User: The target is a putative pterin-4-alpha-carbinolamine dehydratase from Paenibacillaceae.

Target sequence: MGSQSVRLEPAVIDERLSELEGWERTDGQWIERVFRLNSFPAAIQWVNTIAEQAEVMNHHPRIVIDYKRVTVQLTTHDANGLTERDLFAARQFNARFETFG

Starting minibinder: SLVEKELEKLLEEMLKKMEAIVEFYVKALRKAFSPKLRRAFRKEAEKIWDEAAAKIQELAKDPKIPRKYIQKANNIYLDNLDEFNLKVNEIKAQ

Structure prediction before any mutation:
Amino acid sequence: MGSQSVRLEPAVIDERLSELEGWERTDGQWIERVFRLNSFPAAIQWVNTIAEQAEVMNHHPRIVIDYKRVTVQLTTHDANGLTERDLFAARQFNARFETFG
Amino acid sequence: SLVEKELEKLLEEMLKKMEAIVEFYVKALRKAFSPKLRRAFRKEAEKIWDEAAAKIQELAKDPKIPRKYIQKANNIYLDNLDEFNLKVNEIKAQ
Repeated sequence: MGSQSVRLEPAVIDERLSELEGWERTDGQWIERVFRLNSFPAAIQWVNTIAEQAEVMNHHPRIVIDYKRVTVQLTTHDANGLTERDLFAARQFNARFETFG
Repeated sequence: SLVEKELEKLLEEMLKKMEAIVEFYVKALRKAFSPKLRRAFRKEAEKIWDEAAAKIQELAKDPKIPRKYIQKANNIYLDNLDEFNLKVNEIKAQ
């Protein structure tokens, strides 16, 4: 029974973020990480990797591409805030990045 | 195939383990007499969740494993973690 996501308290989020390299809470309802790539093609390839991972998790981020920088932002809309799905996604994106190019 | 049957068996074992972990740690949290002891139990449970997440990450790196099995593992992990958090919130409300 996991039909309804549990919104996490800000203090819980902050504690969990201390273990998630690069992720920051932006406004209480979102977390984000800026990934810096060595070239624009690498940034696009990273975006494709993010998309593949998002499909596997069935949880999709907001992605902003600014040349060599890729900002990935996570929230759970139906919880109006952050849930375990956001933290799990952040962890998975970090793991994929460790083995990226 | 034999590989797919082995993967399905591993997923079933994962589900059983995670359900048992939820039951065990919720029960331990209900019996904890102090906030300090409850924090200790929660942190121990979090280590087990971290280990499960790490195993899923290892599986996801292997391109030979069909993505549907990675998705099933993610669902098992997230569903059980959601249940754990819900029960922890019930304990805090009492």

Model: Every structure and binding outcome here is a computed prediction, and none has been measured.

User: Round one gives the binder glutamine in place of Asp50 and serine in place of Asp82. What happens?

Model: It is predicted to bind worse. The aspartates form salt bridges with target Arg91 and Arg85, respectively, which neutral replacements cannot do. The variant has no reliable placement, so its contacts are unknown.

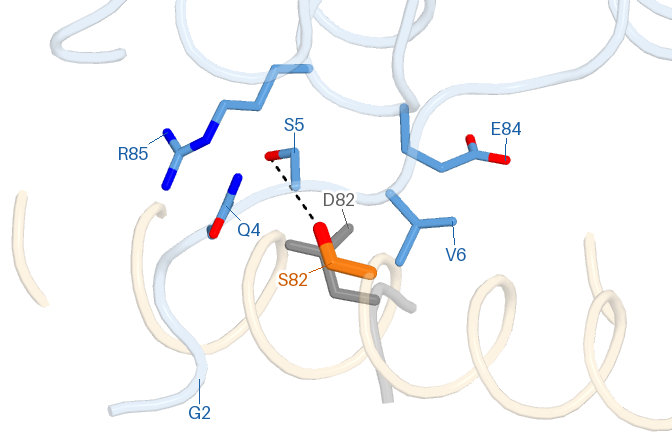
Serine in place of Asp82 near target Glu84 and Arg85, with the old side chain gray, the new orange and target residues blue. Only one of the repeated predictions is pictured each time, with dashes for its possible hydrogen bonds; the description keeps to bonds found in a majority of the models.

User: What about isoleucine in place of Leu78 and proline in place of Asp79?

Model: Predicted binding is worse, and the pose uncertain. Leu78 nestles against target Glu84, Arg85 and Phe88, while Asp79 pairs with that arginine. Proline removes the charge and may distort the binder's third helix.

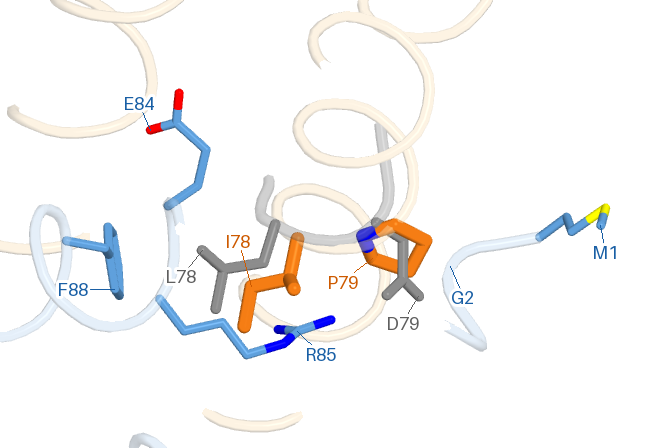
Isoleucine 78 and proline 79, overlaid on the earlier pose, near target Arg85 and Phe88.

User: Tyrosine in place of Gln71, with proline in place of Asp82?

Model: This pair is predicted to bind worse, without a dependable pose. Gln71 touches target Val56 and hydrogen-bonds to the backbone of target Glu55. Tyrosine may fit poorly there, or proline may hurt by removing a salt bridge and straining the helix.

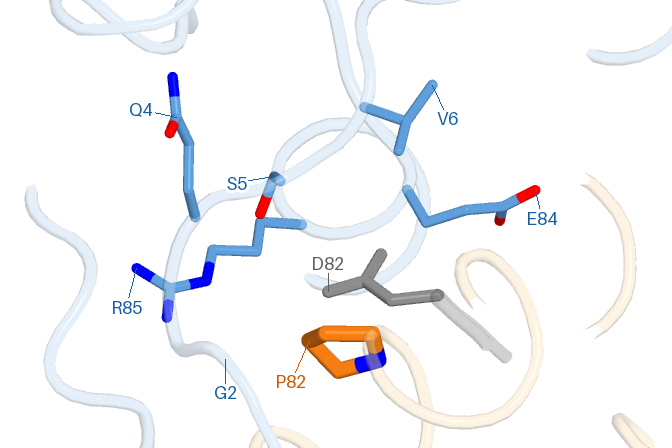
Proline in place of Asp82 near target Val6 and Arg85.

User: Lysine in place of Gln57 and serine in place of Asn89?

Model: The prediction is worse binding and an unsettled position. Gln57 lies against target Arg91, Gln92 and Ala95, where lysine could be repelled by the arginine. Asn89 only grazes target Val6.

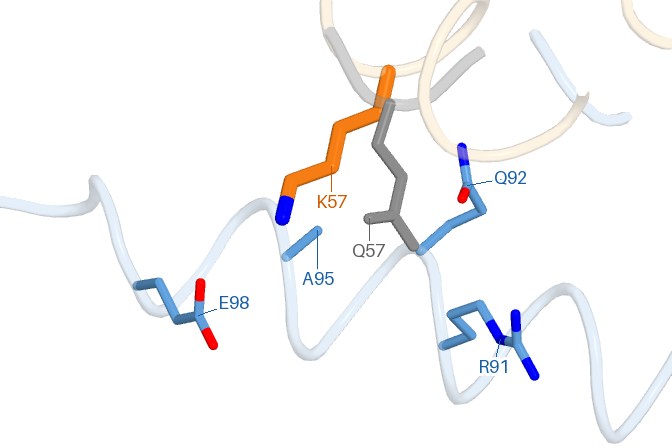
Lysine in place of Gln57, overlaid on the earlier pose, near target Arg91 and Gln92.

User: Asparagine in place of Gln57, plus tyrosine in place of Asp82?

Model: It is expected to bind worse, with no trustworthy pose. Shorter asparagine may not reach the surface Gln57 covers, and tyrosine gives up the charge pairing with target Arg85.

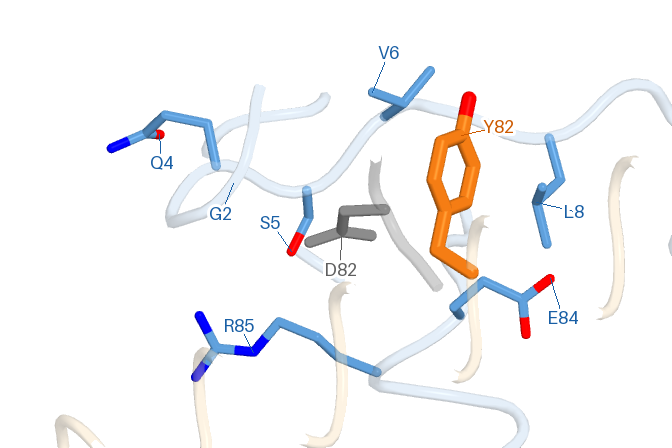
Tyrosine in place of Asp82 near target Val6 and Arg85.

User: Isoleucine in place of Asn74 and tyrosine in place of Leu78?

Model: Modelled binding is worse. Both original residues rest on target Phe88, which bulkier replacements might crowd, though the new arrangement is unclear.

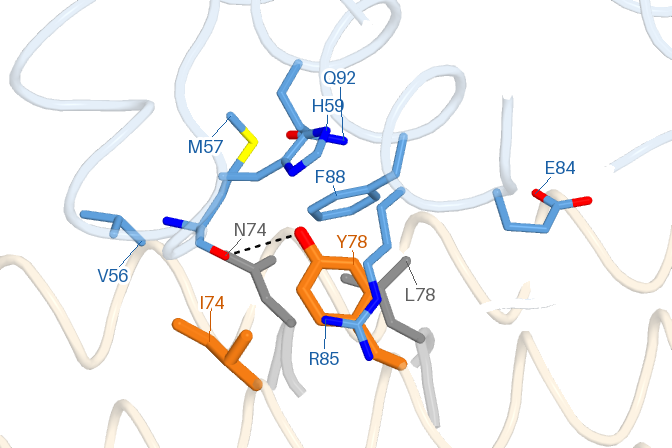
Isoleucine 74 and tyrosine 78 near target Val56 and Phe88.

User: Lysine in place of both Gln57 and Leu86?

Model: That is predicted to bind worse, and its placement is doubtful. Besides putting positive charge near target Arg91, it swaps a hydrophobic partner of target Val6 for a charged one.

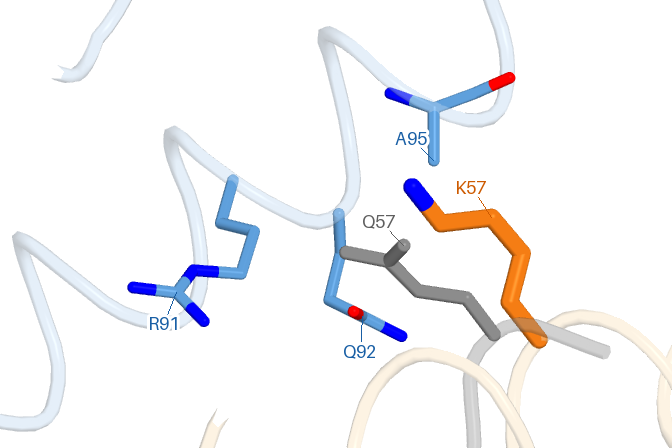
Lysine in place of Gln57, superimposed on the earlier pose, beside target Arg91 and Ala95.

User: Tyrosine in place of Leu81 and glutamine in place of Glu83?

Model: Binding is predicted to be worse, with the pose unresolved. Leu81 sits against target Glu84, perhaps with too little room for a ring. Glu83 has no consistent target contact.

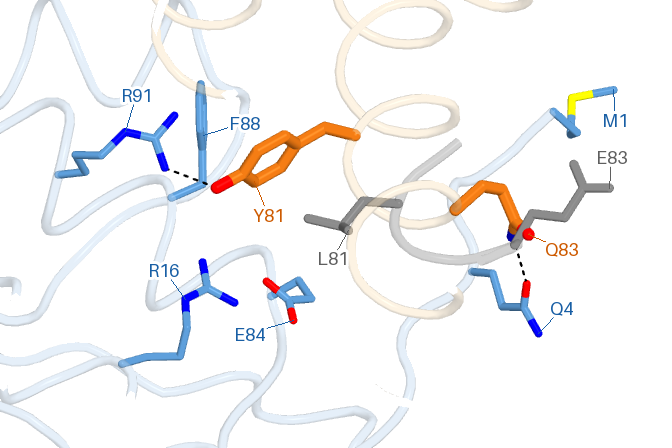
Tyrosine 81 and glutamine 83 near target Glu84 and Phe88.

User: Serine in place of Ala32 and methionine in place of Gln71?

Model: This design is predicted to bind better and becomes the current lead. Methionine loses the hydrogen bond to target Glu55 but stays against target Val56, plausibly a good match for its flexible, nonpolar chain. Loop position 32 makes no steady contact either way.

Elsewhere, binder Arg42 gains a salt bridge with target Glu84, though it also nears the like-charged target Arg16, and binder Glu46 no longer sits close to target Glu15. Neither edit can be credited alone.

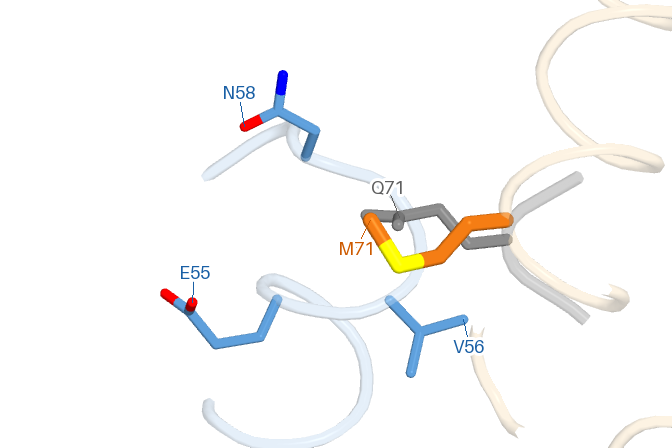
Methionine in place of Gln71 near target Glu55 and Val56.

User: Next, methionine in place of Ala54 and phenylalanine in place of Leu81?

Model: It is predicted to bind far worse than the current lead, with no clear pose. Ala54 just brushes target Arg91, and Leu81 meets target Glu84. Both replacements add bulk, so crowding is possible.

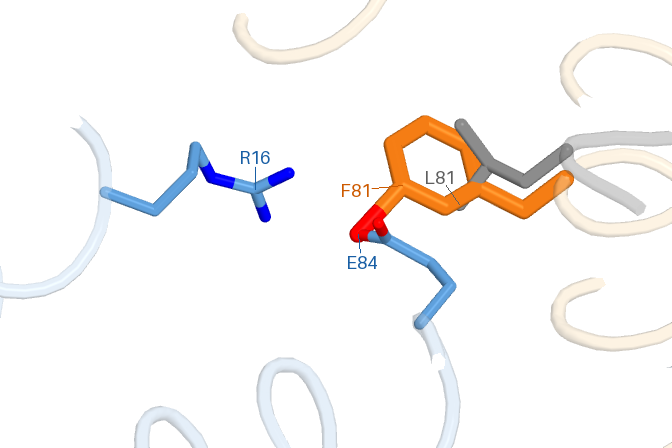
Phenylalanine in place of Leu81 near target Arg16 and Glu84.

User: Asparagine in place of Leu81, with tryptophan in place of Leu86?

Model: Predicted binding is worse, and the docking uncertain. Asparagine offers target Glu84 less nonpolar surface to lean on, while tryptophan may be too large where Leu86 touches target Gln4 and Val6.

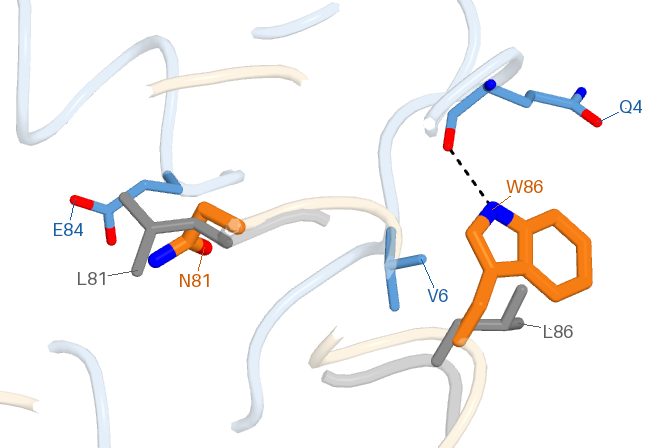
Asparagine 81 and tryptophan 86 near target Gln4, Val6 and Glu84.

User: Glutamine in place of Asp50 and leucine in place of Asp79?

Model: This is predicted to bind far worse and cannot be placed reliably. The edits remove charged partners of target Arg91 and Arg85, a likely cause.

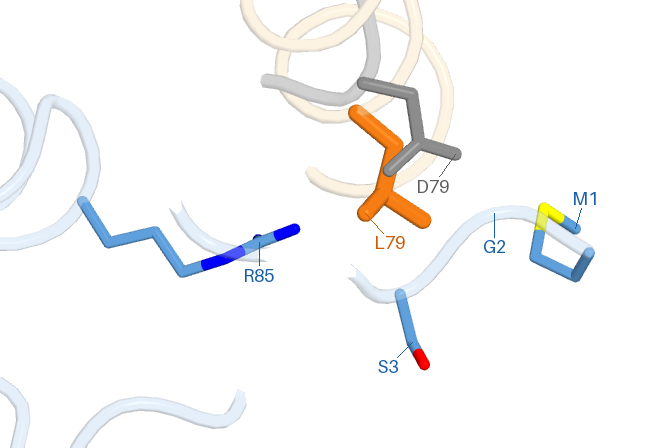
Leucine in place of Asp79, overlaid on the earlier pose, near target Ser3 and Arg85.

User: Asparagine in place of Leu2 and tyrosine in place of Trp49?

Model: The variant is predicted to bind far better, so both edits join the current lead. Tyr49, in the second helix, rests against target Phe88, whereas tryptophan had no steady contact. Position 2 has none before or after.

Binder Arg39 also gains a salt bridge with target Glu15, and binder Glu46 lies along target Arg91 and pairs with its charge. The smaller ring may let this helix settle more closely, but its effect is not isolated.

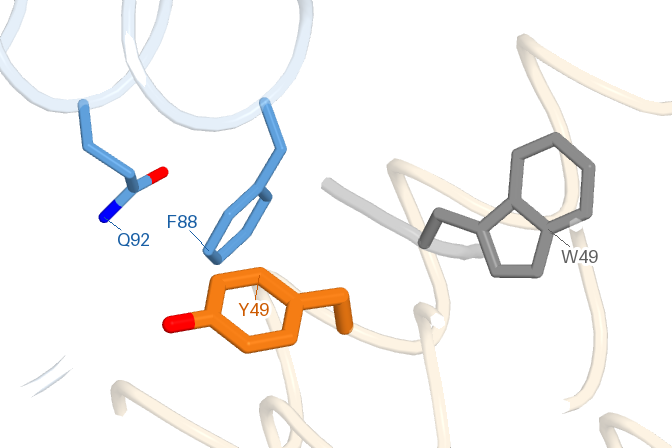
Tyrosine in place of Trp49 near target Phe88 and Gln92, with the old binder overlaid on the new pose.

User: Tyrosine in place of Arg38 and lysine in place of Asn74?

Model: Expected binding is far worse, with no convincing pose. Arg38 only skims target Val12, but Asn74 now hydrogen-bonds to the backbone of target Val56 and touches target Phe88. Long, charged lysine may be unable to do both.

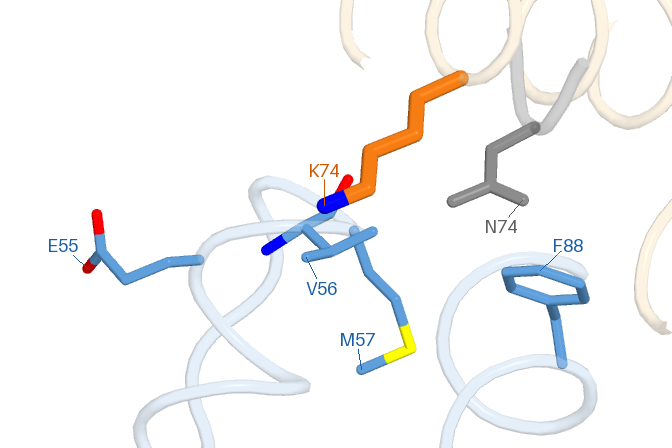
Lysine in place of Asn74, overlaid on the earlier pose, near target Val56 and Phe88.

User: Leucine in place of Lys43 and valine in place of Ile70?

Model: It is predicted to bind far worse, its position undetermined. Lys43 makes only slight contact with target Glu19, and Ile70 leans on target Val56. Lost charge or shorter reach could matter, but these contacts hardly explain so large a drop.

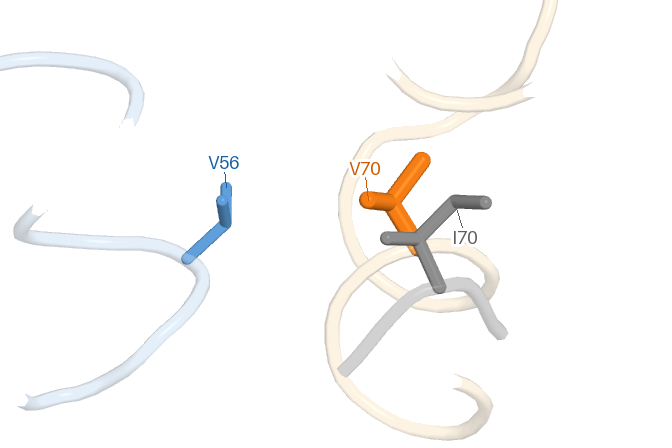
Valine in place of Ile70 beside target Val56.

User: Asparagine in place of Arg42 and tyrosine in place of Glu46?

Model: The prediction is far worse binding. Position 46 trades its salt bridge with target Arg91 for contact with target Arg16, while position 42 has no steady contact in either design.

Binder Gln57 gains contact with target Gln92, but binder Arg39, Tyr49 and Arg67 lose their partners, and binder Asp50 nears the like-charged target Glu19. This suggests Glu46 helps hold the binder in position.

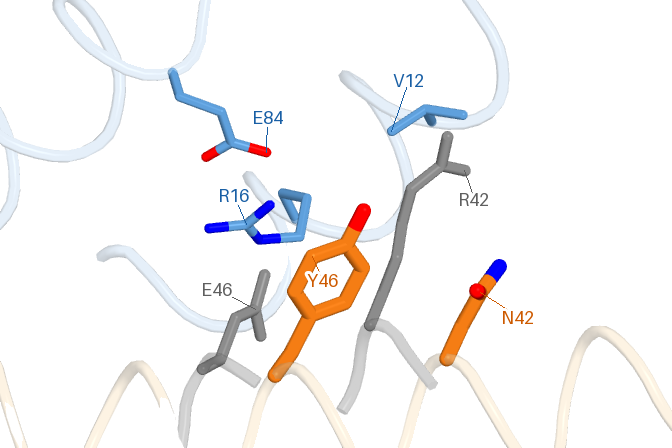
Asparagine 42 and tyrosine 46 near target Arg16 and Glu84, with the old binder overlaid on the new pose.

User: Glutamine in place of Arg42 and alanine in place of Tyr49?

Model: It is predicted to bind about the same, and the current lead stays. Gln42 gains contact with target Arg16, including a hydrogen bond. Position 49 loses target Phe88, and binder Arg67 loses target Val56. These changes may cancel, or shedding tryptophan's bulk earlier may have mattered more than tyrosine's contact.

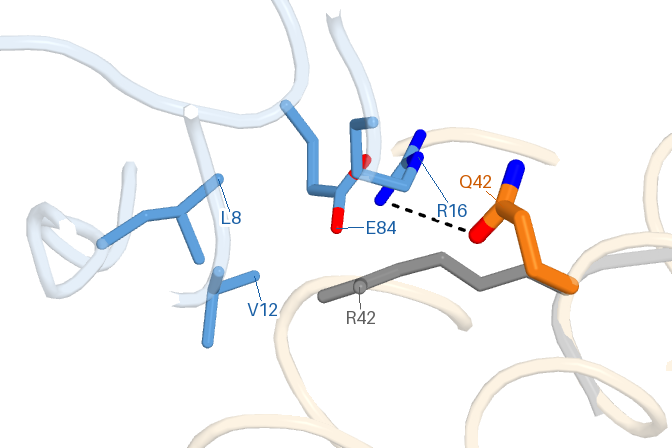
Glutamine in place of Arg42 near target Val12 and Arg16.

User: Histidine in place of Arg67 and valine in place of Leu81?

Model: This pair is predicted to bind far worse. The positions still touch target Val56 and Glu84, respectively, while binder Asn85 gains packing against that glutamate and loses target Val6. Shorter side chains may fit less snugly, but the contacts leave the size of the loss unexplained.

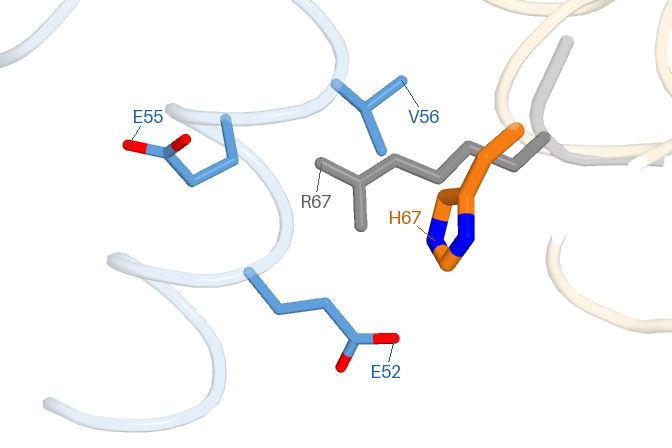
Histidine in place of Arg67 near target Glu55 and Val56.

User: Which design is best overall?

Model: The current lead, carrying Asn2, Ser32, Tyr49 and Met71, has a confidently modelled interface and is predicted to bind far better than the start.

Final sequence: SNVEKELEKLLEEMLKKMEAIVEFYVKALRKSFSPKLRRAFRKEAEKIYDEAAAKIQELAKDPKIPRKYIMKANNIYLDNLDEFNLKVNEIKAQ

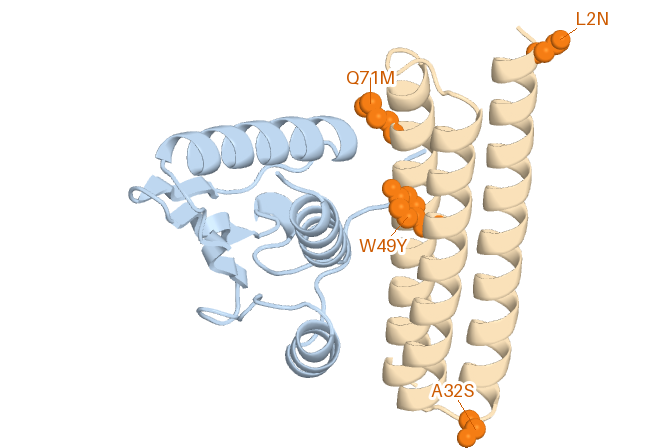
The final complex, with the target pale blue, the binder pale orange and side chains that differ from the start as orange spheres.

User: What does this target want from a binder?

Model: The predictions favor acidic partners for its arginines: binder Glu46 and Asp50 for target Arg91, and binder Asp79 and Asp82 for target Arg85. Basic binder residues Arg39 and Lys92 add salt bridges with target Glu15 and Glu9.

They also favor close packing. Binder Tyr49, Tyr77 and Leu78 surround target Phe88, although Tyr49 appears replaceable alongside Gln42. Binder Arg67, Ile70 and Met71 cover target Val56, with the small amide of binder Asn74 bonding to its backbone. Binder Leu81 and Asn85 suit target Glu84, and binder Leu86 suits target Val6.

The predictions argue against neutralizing those acids, putting proline in the third helix, placing lysine at binder positions 57, 74 or 86, or resizing the leucines at 78, 81 and 86. Because the edits come in pairs, each preference for a single position remains an inference.